Reading a predicted interface on ribosomal protein S30

The surface covered by this binder is a patch of β-strand and neighboring loop that mixes greasy aromatic rings with positively charged arginines and a polar asparagine. It belongs to the target, 30S ribosomal protein S30 from Nonlabens. The binder is a minibinder of 84 residues, built from helices. Everything below, structures and effects on binding alike, was computed by a structure prediction model and its scoring of the interface; nothing was measured.

Target sequence: MEVVFNYQHVTGSTELEAYTKEKLQTIFDRYDWVTRADVFFRLENTSSRETGMIANIRLSAPGPRLFAEESHDTFKESVAKAVDQLKTQCEKRKASLIDHA

Starting binder sequence: QKEHIELPEEDQDAAFLEFNKLSRKEVEKYQKEFLKFQKKVGLKVYKYKDPEGMEAAYNYVLAKNGKIKDPKSKKAYEELLKKQ

The predicted pose of the binder on its target:
């Protein structure tokens, strides 16, 4: 499995990357047909006080890639929510692969 | 309705990267344009943040900015954009 990080005007940290790899490992462990995750971290700037810490994650898998983008008050929360969304998508893909294999 | 054009991995990677550089206003603009494009040219219509359509949305932005590198894909997308 491979995890690739990209930062858009955001300083990365080893702590954030370790957390992200840990959350993604729960996907890799259950869905061994997922081969790679590409993770982007960026800030959403608005004229309002609200700013979003965005995690946008793409999984490489058989068929179309899987995507989740989340924007929350911390990158860790955004990662956790994106991974939850991706798990739902992976379950759907797994069922489709089994039924049509 | 027609299937969306799938791009080679290098172009899909570029599409994802370029999308992540957009401002909020640019994303909102492309969301509206992408919806209209899909309907006009007869493609399967995905709404914004529909998980099944996010790659197609990213590819649209790459194509609209003329950044597709694969010649076959570039030509196919240019023909779709002419129908828009």

In the starting model, the binder's helix 1 did most of the work. Its Phe16 lay against the target's Phe40, Phe67, Asp38, Asn56 and Arg58. Nearby, Asp13 formed a salt bridge with the target's Arg58, Gln12 hydrogen-bonded to Arg65, and Asn20 hydrogen-bonded to Arg42 and Asn56. Helix 3 added Met54, Glu55 and Tyr58, all against the target's Phe67. Each candidate below was made from the best design so far and compared with it.

1. The first candidate carried one substitution, tyrosine 58 to glycine, in helix 3. Tyr58 had hydrogen-bonded to the target's Asn56 and rested on Phe67. Predicted binding was much weaker, and the starting design was kept. The model settled on no reliable placement, so there were no new contacts to read. Glycine has no side chain with which to replace those contacts, which probably contributed.

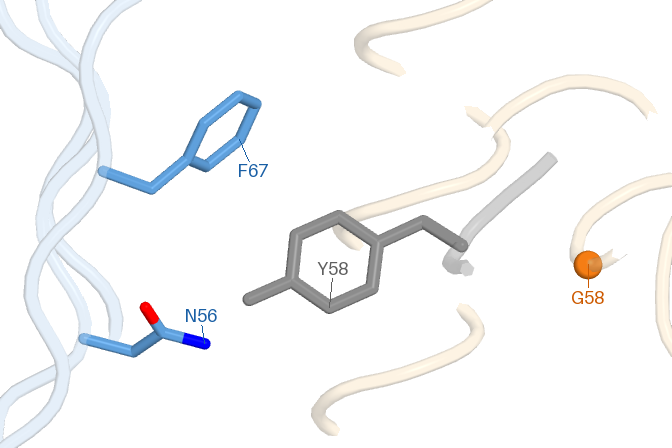
Close-up of tyrosine 58 to glycine, laid onto the earlier design's pose, with the old side chain gray, the new residue orange and the target's Asn56 and Phe67 blue. Each close-up shows one of several predicted models, with close polar atoms joined by dashes; the text goes by what most predictions agree on, which may be fewer bonds.

2. Four substitutions in helix 1 came next: glutamate 9 to proline, aspartate 13 to asparagine, phenylalanine 16 to methionine and lysine 21 to glutamine. Glu9 and Lys21 had only grazed the target's Arg65 and Gln8, whereas Asp13 held Arg58 and Phe16 sat at the center of the contact. The modelled interaction got weaker, and the candidate was set aside. Its pose was uncertain. Losing the charge at 13 and the ring at 16 may both have hurt, but the four changes cannot be separated.

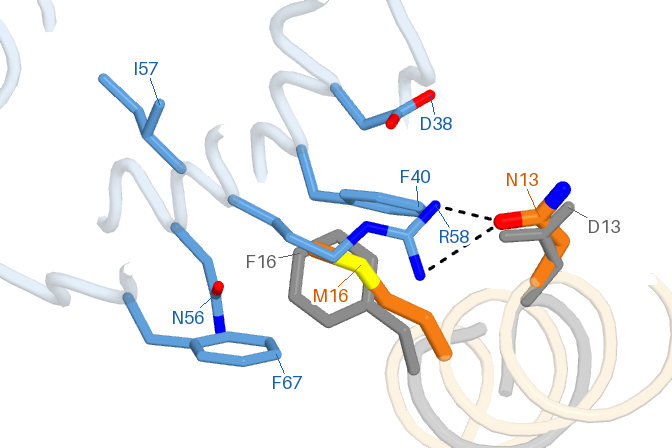
Close-up of phenylalanine 16 to methionine and aspartate 13 to asparagine, with the target's Asp38, Phe40, Asn56, Ile57, Arg58 and Phe67.

3. This candidate combined asparagine 20 to tyrosine, in helix 1, with lysine 49 to asparagine, in a loop. Asn20 had hydrogen-bonded to the target's Arg42 and Asn56 and packed against Phe40; Lys49 had no steady contact. The pair was predicted to diminish binding greatly, so the best design so far stood. No dependable pose emerged. Tyrosine is far bulkier than asparagine, a likely though unisolated source of trouble.

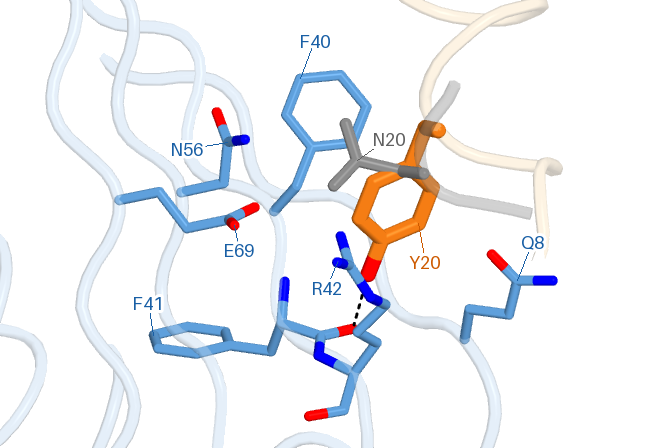
Close-up of asparagine 20 to tyrosine, with the target's Gln8, Phe40, Phe41, Arg42, Asn56 and Glu69.

4. Here the substitutions were asparagine 20 to aspartate (helix 1), arginine 24 to histidine (helix 2), and methionine 54 to isoleucine and tyrosine 58 to leucine (both helix 3). Asn20 and Tyr58 had made the contacts already described, Arg24 had touched the target's Thr46, and Met54 had covered Phe67. Predicted binding was again much weaker, and nothing was carried forward. The model gave no trustworthy contacts. Leucine cannot offer the hydrogen bond that Tyr58 made, but no single change can be blamed.

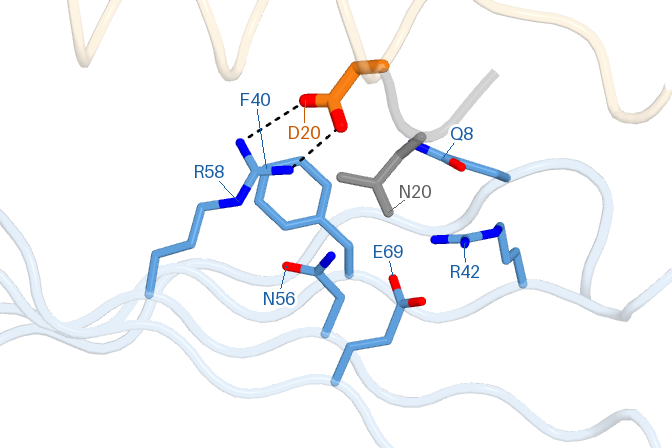
Close-up of asparagine 20 to aspartate, with the target's Gln8, Phe40, Arg42, Asn56, Arg58 and Glu69.

5. Two substitutions were made together: leucine 17 to lysine, in helix 1, and glutamate 55 to glutamine, in helix 3. Leu17 had leaned on the target's Phe40, while Glu55 had paired with Arg65 and touched Phe67. The modelled interaction got stronger, and this candidate became the best design so far. Lys17 still lay against Phe40 and Gln55 against Phe67, but the salt bridge from position 55 was gone. These contacts do not explain the gain, nor show which substitution supplied it.

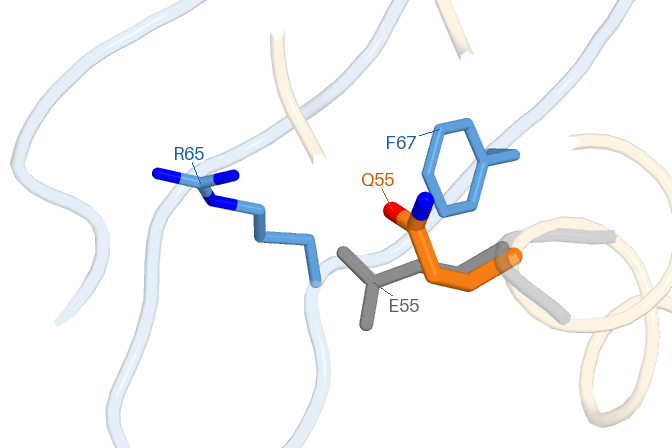
Close-up of glutamate 55 to glutamine, with the target's Arg65 and Phe67.

6. On that design, aspartate 13 became serine, lysine 17 methionine and lysine 21 threonine, all in helix 1, with methionine 54 to lysine in helix 3. Asp13 now bridged both Arg58 and Arg65 of the target; Lys17 touched Phe40, Lys21 skirted Gln8, and Met54 covered Phe67. The set was predicted to diminish binding by a large margin, and the previous best was retained. The pose could not be trusted. Serine's lack of charge would cost the bridges to both arginines, though the other three changes may have contributed.

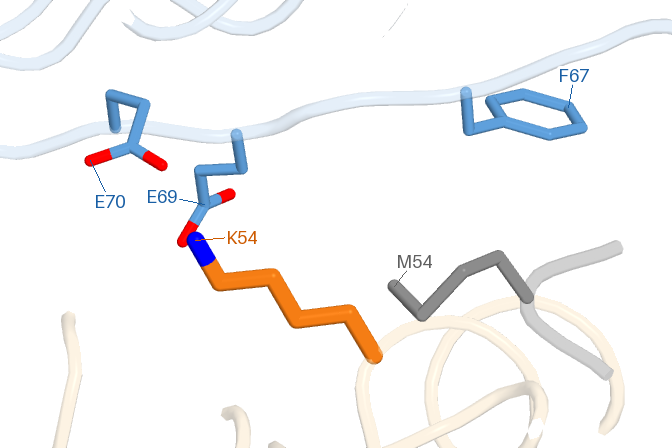
Close-up of methionine 54 to lysine, laid onto the earlier design's pose, with the target's Phe67, Glu69 and Glu70.

7. A single substitution followed, asparagine 20 to serine. Asn20 was still hydrogen-bonding to the target's Arg42 and Asn56 and packing on Phe40. Predicted binding was weaker, so asparagine stayed. The model did not commit to a pose. Serine is shorter and lacks the amide group, so it may have been unable to replace those hydrogen bonds in this setting.

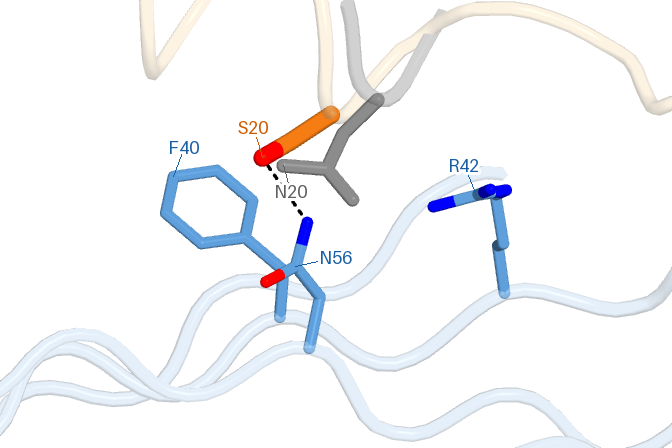
Close-up of asparagine 20 to serine, with the target's Phe40, Arg42 and Asn56.

8. This candidate joined proline 8 to aspartate, in a loop, aspartate 13 to glutamate, in helix 1, glutamate 28 to lysine, in helix 2, and glutamate 78 to lysine, in helix 4. Only Asp13 had steady contacts, its salt bridges to the target's Arg58 and Arg65. The combination weakened the predicted interaction and was dropped. No pose was firm enough to interpret. Glutamate keeps the negative charge but is longer, which may not have suited the site; the other changes leave that open.

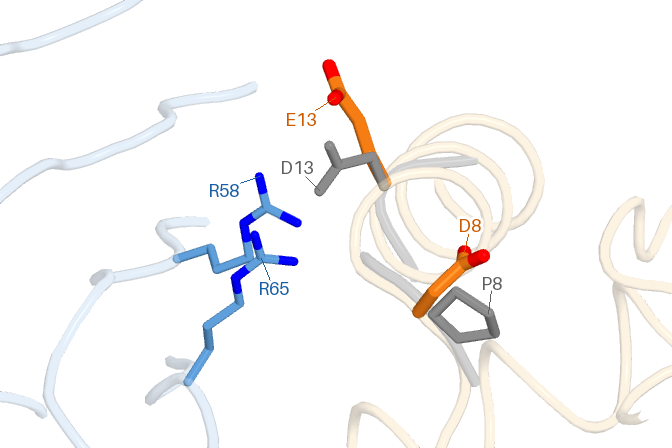
Close-up of aspartate 13 to glutamate and proline 8 to aspartate, laid onto the earlier design's pose, with the target's Arg58 and Arg65.

9. Position 13 was then changed alone, aspartate to threonine. The aspartate had been bridging the target's Arg58 and Arg65. Predicted binding fell sharply, and Asp13 was kept. The new contacts could not be determined with confidence. Threonine carries no charge and so cannot form a salt bridge with either arginine, the likeliest reason for the loss.

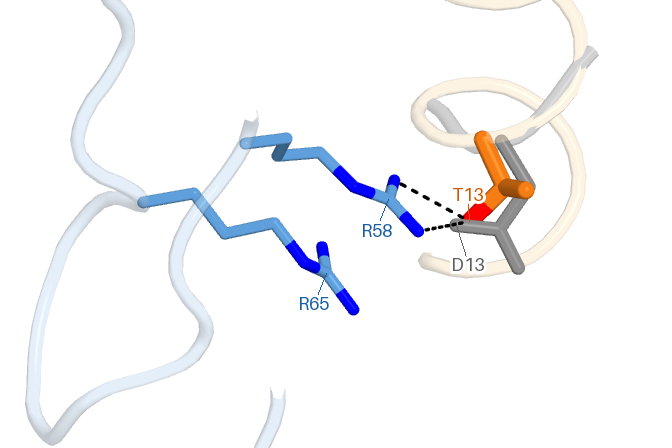
Close-up of aspartate 13 to threonine, with the target's Arg58 and Arg65.

10. The next substitution was arginine 24 to tyrosine, in helix 2. Arg24 had packed on the target's Thr46 and formed a salt bridge with Glu50. Predicted binding was essentially unchanged, and the best design so far kept its arginine. Tyr24 rested on Glu44 instead, and the binder's Glu9 packed on Arg65. One set of contacts at the edge seems to have made up for another.

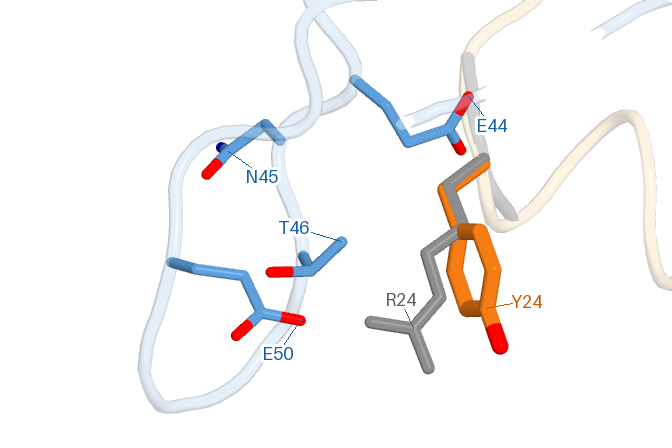
Close-up of arginine 24 to tyrosine, with the target's Glu44, Asn45, Thr46 and Glu50.

11. Glutamine 55 to tyrosine, in helix 3, was made alone. Gln55 had lain against the target's Phe67. This was predicted to diminish binding severely, and the glutamine remained. The model found no convincing arrangement. An aromatic partner for Phe67 might look attractive, but tyrosine is much larger than glutamine and was perhaps too bulky here.

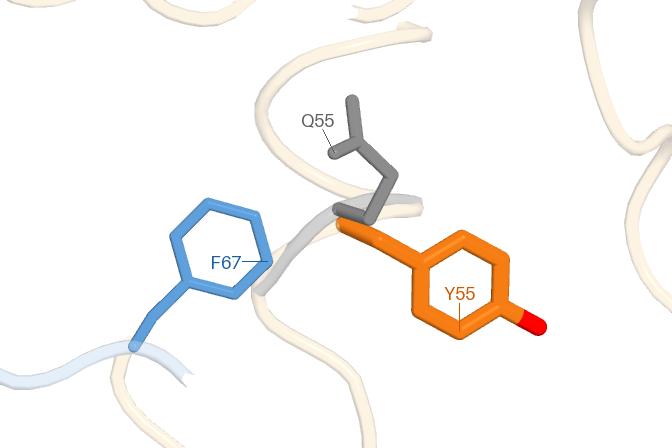
Close-up of glutamine 55 to tyrosine, with the target's Phe67.

12. Four substitutions were combined: glutamate 9 to glutamine, in helix 1, and proline 51 to threonine, glutamine 55 to methionine and tyrosine 58 to aspartate, in helix 3. Glu9 had formed a salt bridge with the target's Arg65, Pro51 had touched Gln89, and Gln55 and Tyr58 had both packed on Phe67. The modelled interaction got much weaker, and none of the four was kept. The pose was unresolved. Placing a charged aspartate near greasy Phe67 may have been costly, but the effects cannot be untangled.

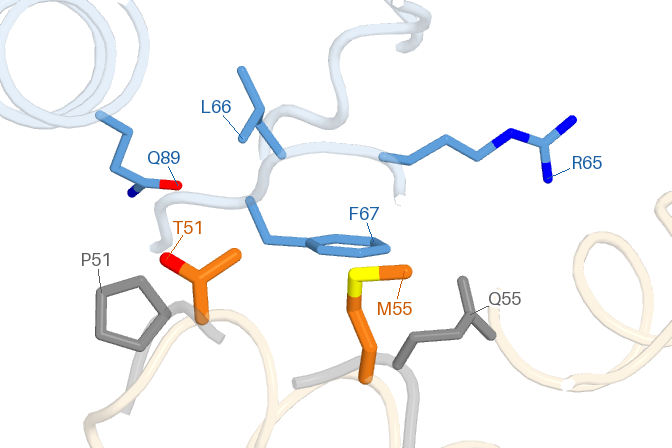
Close-up of proline 51 to threonine and glutamine 55 to methionine, laid onto the earlier design's pose, with the target's Arg65, Leu66, Phe67 and Gln89.

13. Asparagine 20 to threonine was the only change in this candidate. The asparagine's hydrogen bonds to the target's Arg42 and Asn56, and its packing on Phe40, were all in place beforehand. Predicted binding was far weaker, and Asn20 stayed. There was no reliable pose to inspect. Like serine, threonine lacks the amide group, so it may not have been able to stand in for asparagine here.

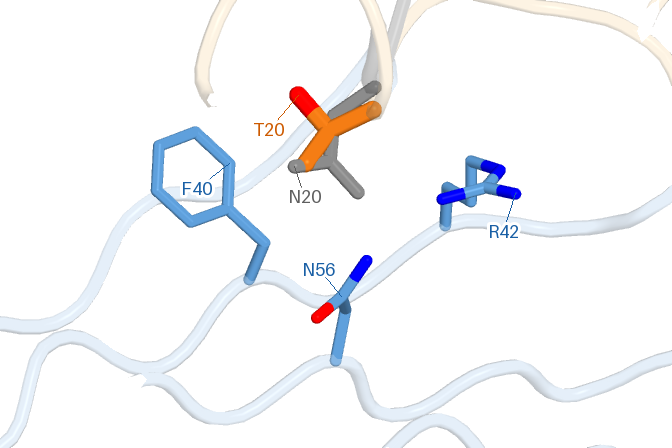
Close-up of asparagine 20 to threonine, with the target's Phe40, Arg42 and Asn56.

14. Glutamate 9 to glutamine was now made by itself. Glu9, in helix 1, had held the target's Arg65 through a salt bridge. The substitution was predicted to weaken binding, and the glutamate was retained. Gln9 still packed on Arg65, but the salt bridge was lost, as was the neighboring hydrogen bond from the binder's Gln12. Neutral glutamine cannot pair with arginine's charge, which probably explains the drop.

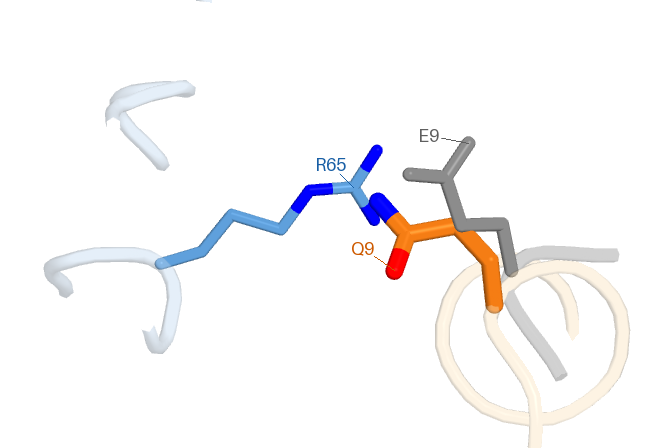
Close-up of glutamate 9 to glutamine, with the target's Arg65.

15. Glutamate 9 to glutamine returned with phenylalanine 16 to leucine and phenylalanine 19 to tyrosine, all in helix 1, and leucine 22 to histidine, in the following loop. Glu9 had bridged Arg65; Phe16 had packed on the target's Phe40, Asn56, Arg58 and Phe67; Phe19 and Leu22 had made only marginal contacts. Predicted binding was weaker, and the best design so far was unchanged. Leu16 kept Phe40 and Arg58 but lost Asn56 and Phe67, while Gln9 was left at the fringe of Arg65. Tyr19 and His22 remained marginal, and Arg24 gained a backbone hydrogen bond to Glu44. Leucine's smaller, non-aromatic side chain may have covered less of the site, although glutamine 9 alone had already proved unfavorable.

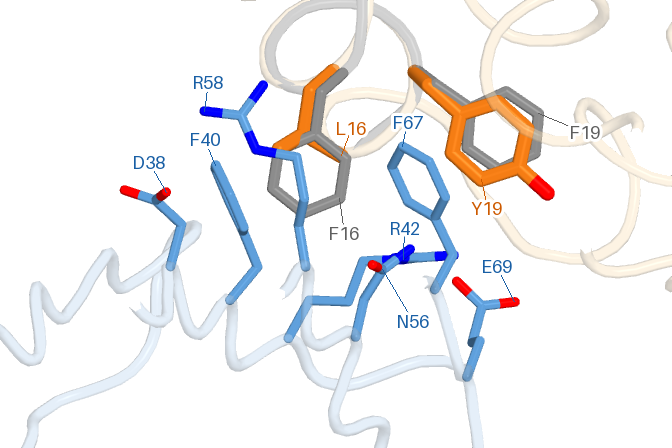
Close-up of phenylalanine 16 to leucine and phenylalanine 19 to tyrosine, with the target's Asp38, Phe40, Arg42, Asn56, Arg58, Phe67 and Glu69.

16. This candidate held glutamine 12 to glutamate and asparagine 20 to serine, in helix 1, valine 27 to lysine, in helix 2, and tyrosine 58 to glutamine, in helix 3. Gln12 had hydrogen-bonded to the target's Arg65, Asn20 had engaged Arg42 and Asn56, Val27 had touched nothing steadily, and Tyr58 had packed on Phe67. The combination was predicted to boost binding greatly, and it became the best design so far. Glu12 formed a salt bridge with Arg65, and Lys27 formed one with Glu69 despite sitting near the like-charged Arg42. Ser20 kept its packing and bonded to Arg42 through its backbone; Gln58 stayed on Phe67. Asp13 gave up Arg65 but not Arg58. The two new charge pairs plausibly helped, but no substitution was isolated.

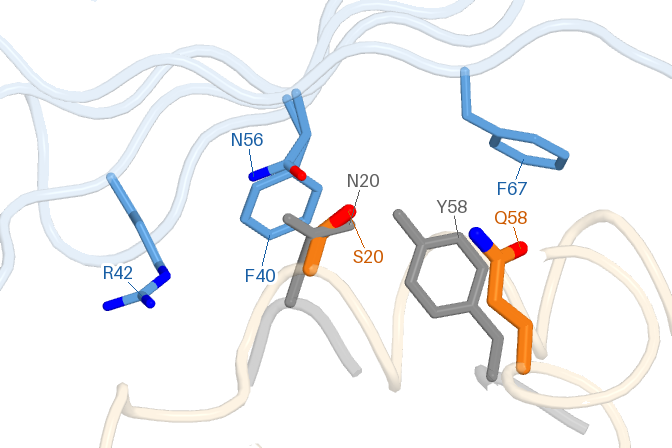
Close-up of asparagine 20 to serine and tyrosine 58 to glutamine, with the target's Phe40, Arg42, Asn56 and Phe67.

17. From there, lysine 17 went to leucine and serine 20 to asparagine, in helix 1, lysine 27 to arginine, in helix 2, and glutamate 79 to lysine, in helix 4. Lys17 had brushed the target's Asn6 and Phe40, Ser20 had packed on Phe40 and Asn56, Lys27 had paired with Glu69, and Glu79 had no steady contact. The modelled interaction got weaker, and all four were left behind. Yet Leu17 packed more firmly, Asn20 added a hydrogen bond to Asn56, and Arg27 kept the salt bridge. The contacts do not explain the decline.

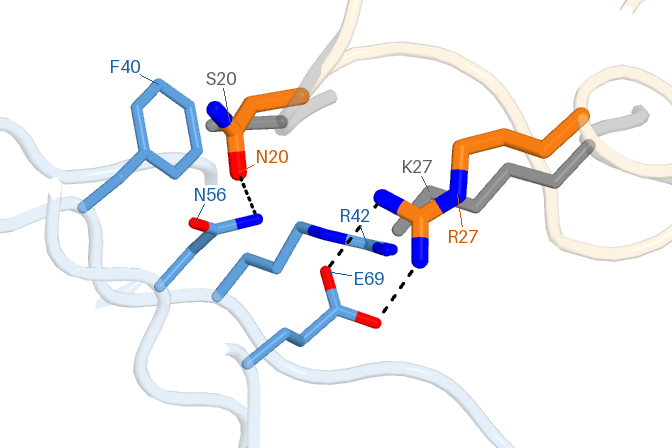
Close-up of serine 20 to asparagine and lysine 27 to arginine, with the target's Phe40, Arg42, Asn56 and Glu69.

18. Phenylalanine 16 to tyrosine was made alone, in helix 1. Phe16 had packed on the target's Asp38, Phe40, Asn56, Ile57, Arg58 and Phe67. Predicted binding was stronger, and the substitution was carried forward. Tyr16 kept most of that packing and hydrogen-bonded to Asn56 and to the backbone of Asp38 and Phe40. Nearby, Phe19 now packed on Phe67, while Gln55 and Gln58 no longer did. Tyrosine keeps an aromatic ring and adds a polar hydroxyl, a good match for a site both greasy and polar.

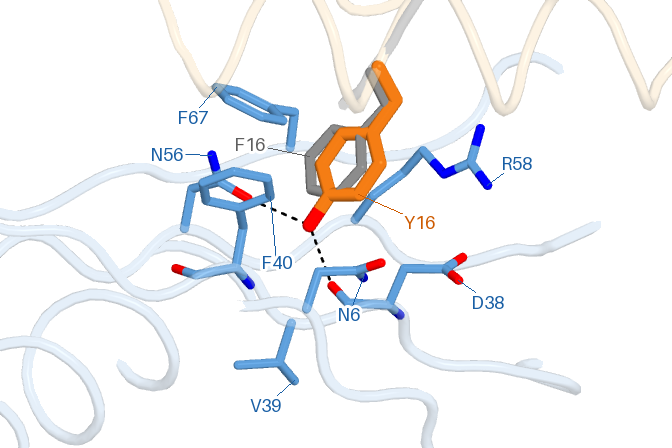
Close-up of phenylalanine 16 to tyrosine, with the target's Asn6, Asp38, Val39, Phe40, Asn56, Arg58 and Phe67.

The last candidate was the best overall, with much stronger predicted binding than the starting design. It differs from the start by Glu12, Tyr16, Lys17, Ser20, Lys27, Gln55 and Gln58.

Final binder sequence: QKEHIELPEEDEDAAYKEFSKLSRKEKEKYQKEFLKFQKKVGLKVYKYKDPEGMQAAQNYVLAKNGKIKDPKSKKAYEELLKKQ

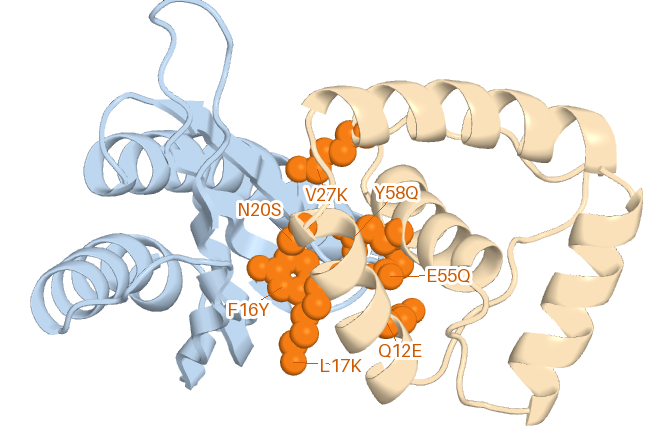
The whole final complex, with the target pale blue, the binder pale orange and the side chains that differ from the start shown as orange spheres.

What this target wants, as far as the predictions go, is a helix that answers both its rings and its charges. At binder position 16, they favor a large aromatic side chain, with tyrosine ahead of phenylalanine; methionine and leucine appeared only in weaker combinations. At position 13 they favor aspartate, facing the target's Arg58. Threonine alone was very unfavorable, and even glutamate came in a weaker set.

The target's Arg65 calls for negative charge. Glu12 meets it in the final model, and Glu9 was better than glutamine in an earlier design, though it is not among the final main contacts. Lys27 pairs with the target's Glu69, but its separate value is untested.

Position 20 depends on its surroundings. Serine alone weakened the earlier design yet belongs to the best one, while threonine alone was much worse. Small and polar is therefore a guide, not a guarantee.

On helix 3, the predictions favor keeping Met54 against Phe67 and Pro51 near Pro64 and Leu66, although their replacements were tested only in groups. They disfavor tyrosine at 55 and glycine at 58; glutamine at both positions belongs to the best design, but its own contribution is unproven. Above all, they advise against removing the charge at 13, shrinking the ring at 16, or judging a substitution by its number of contacts alone.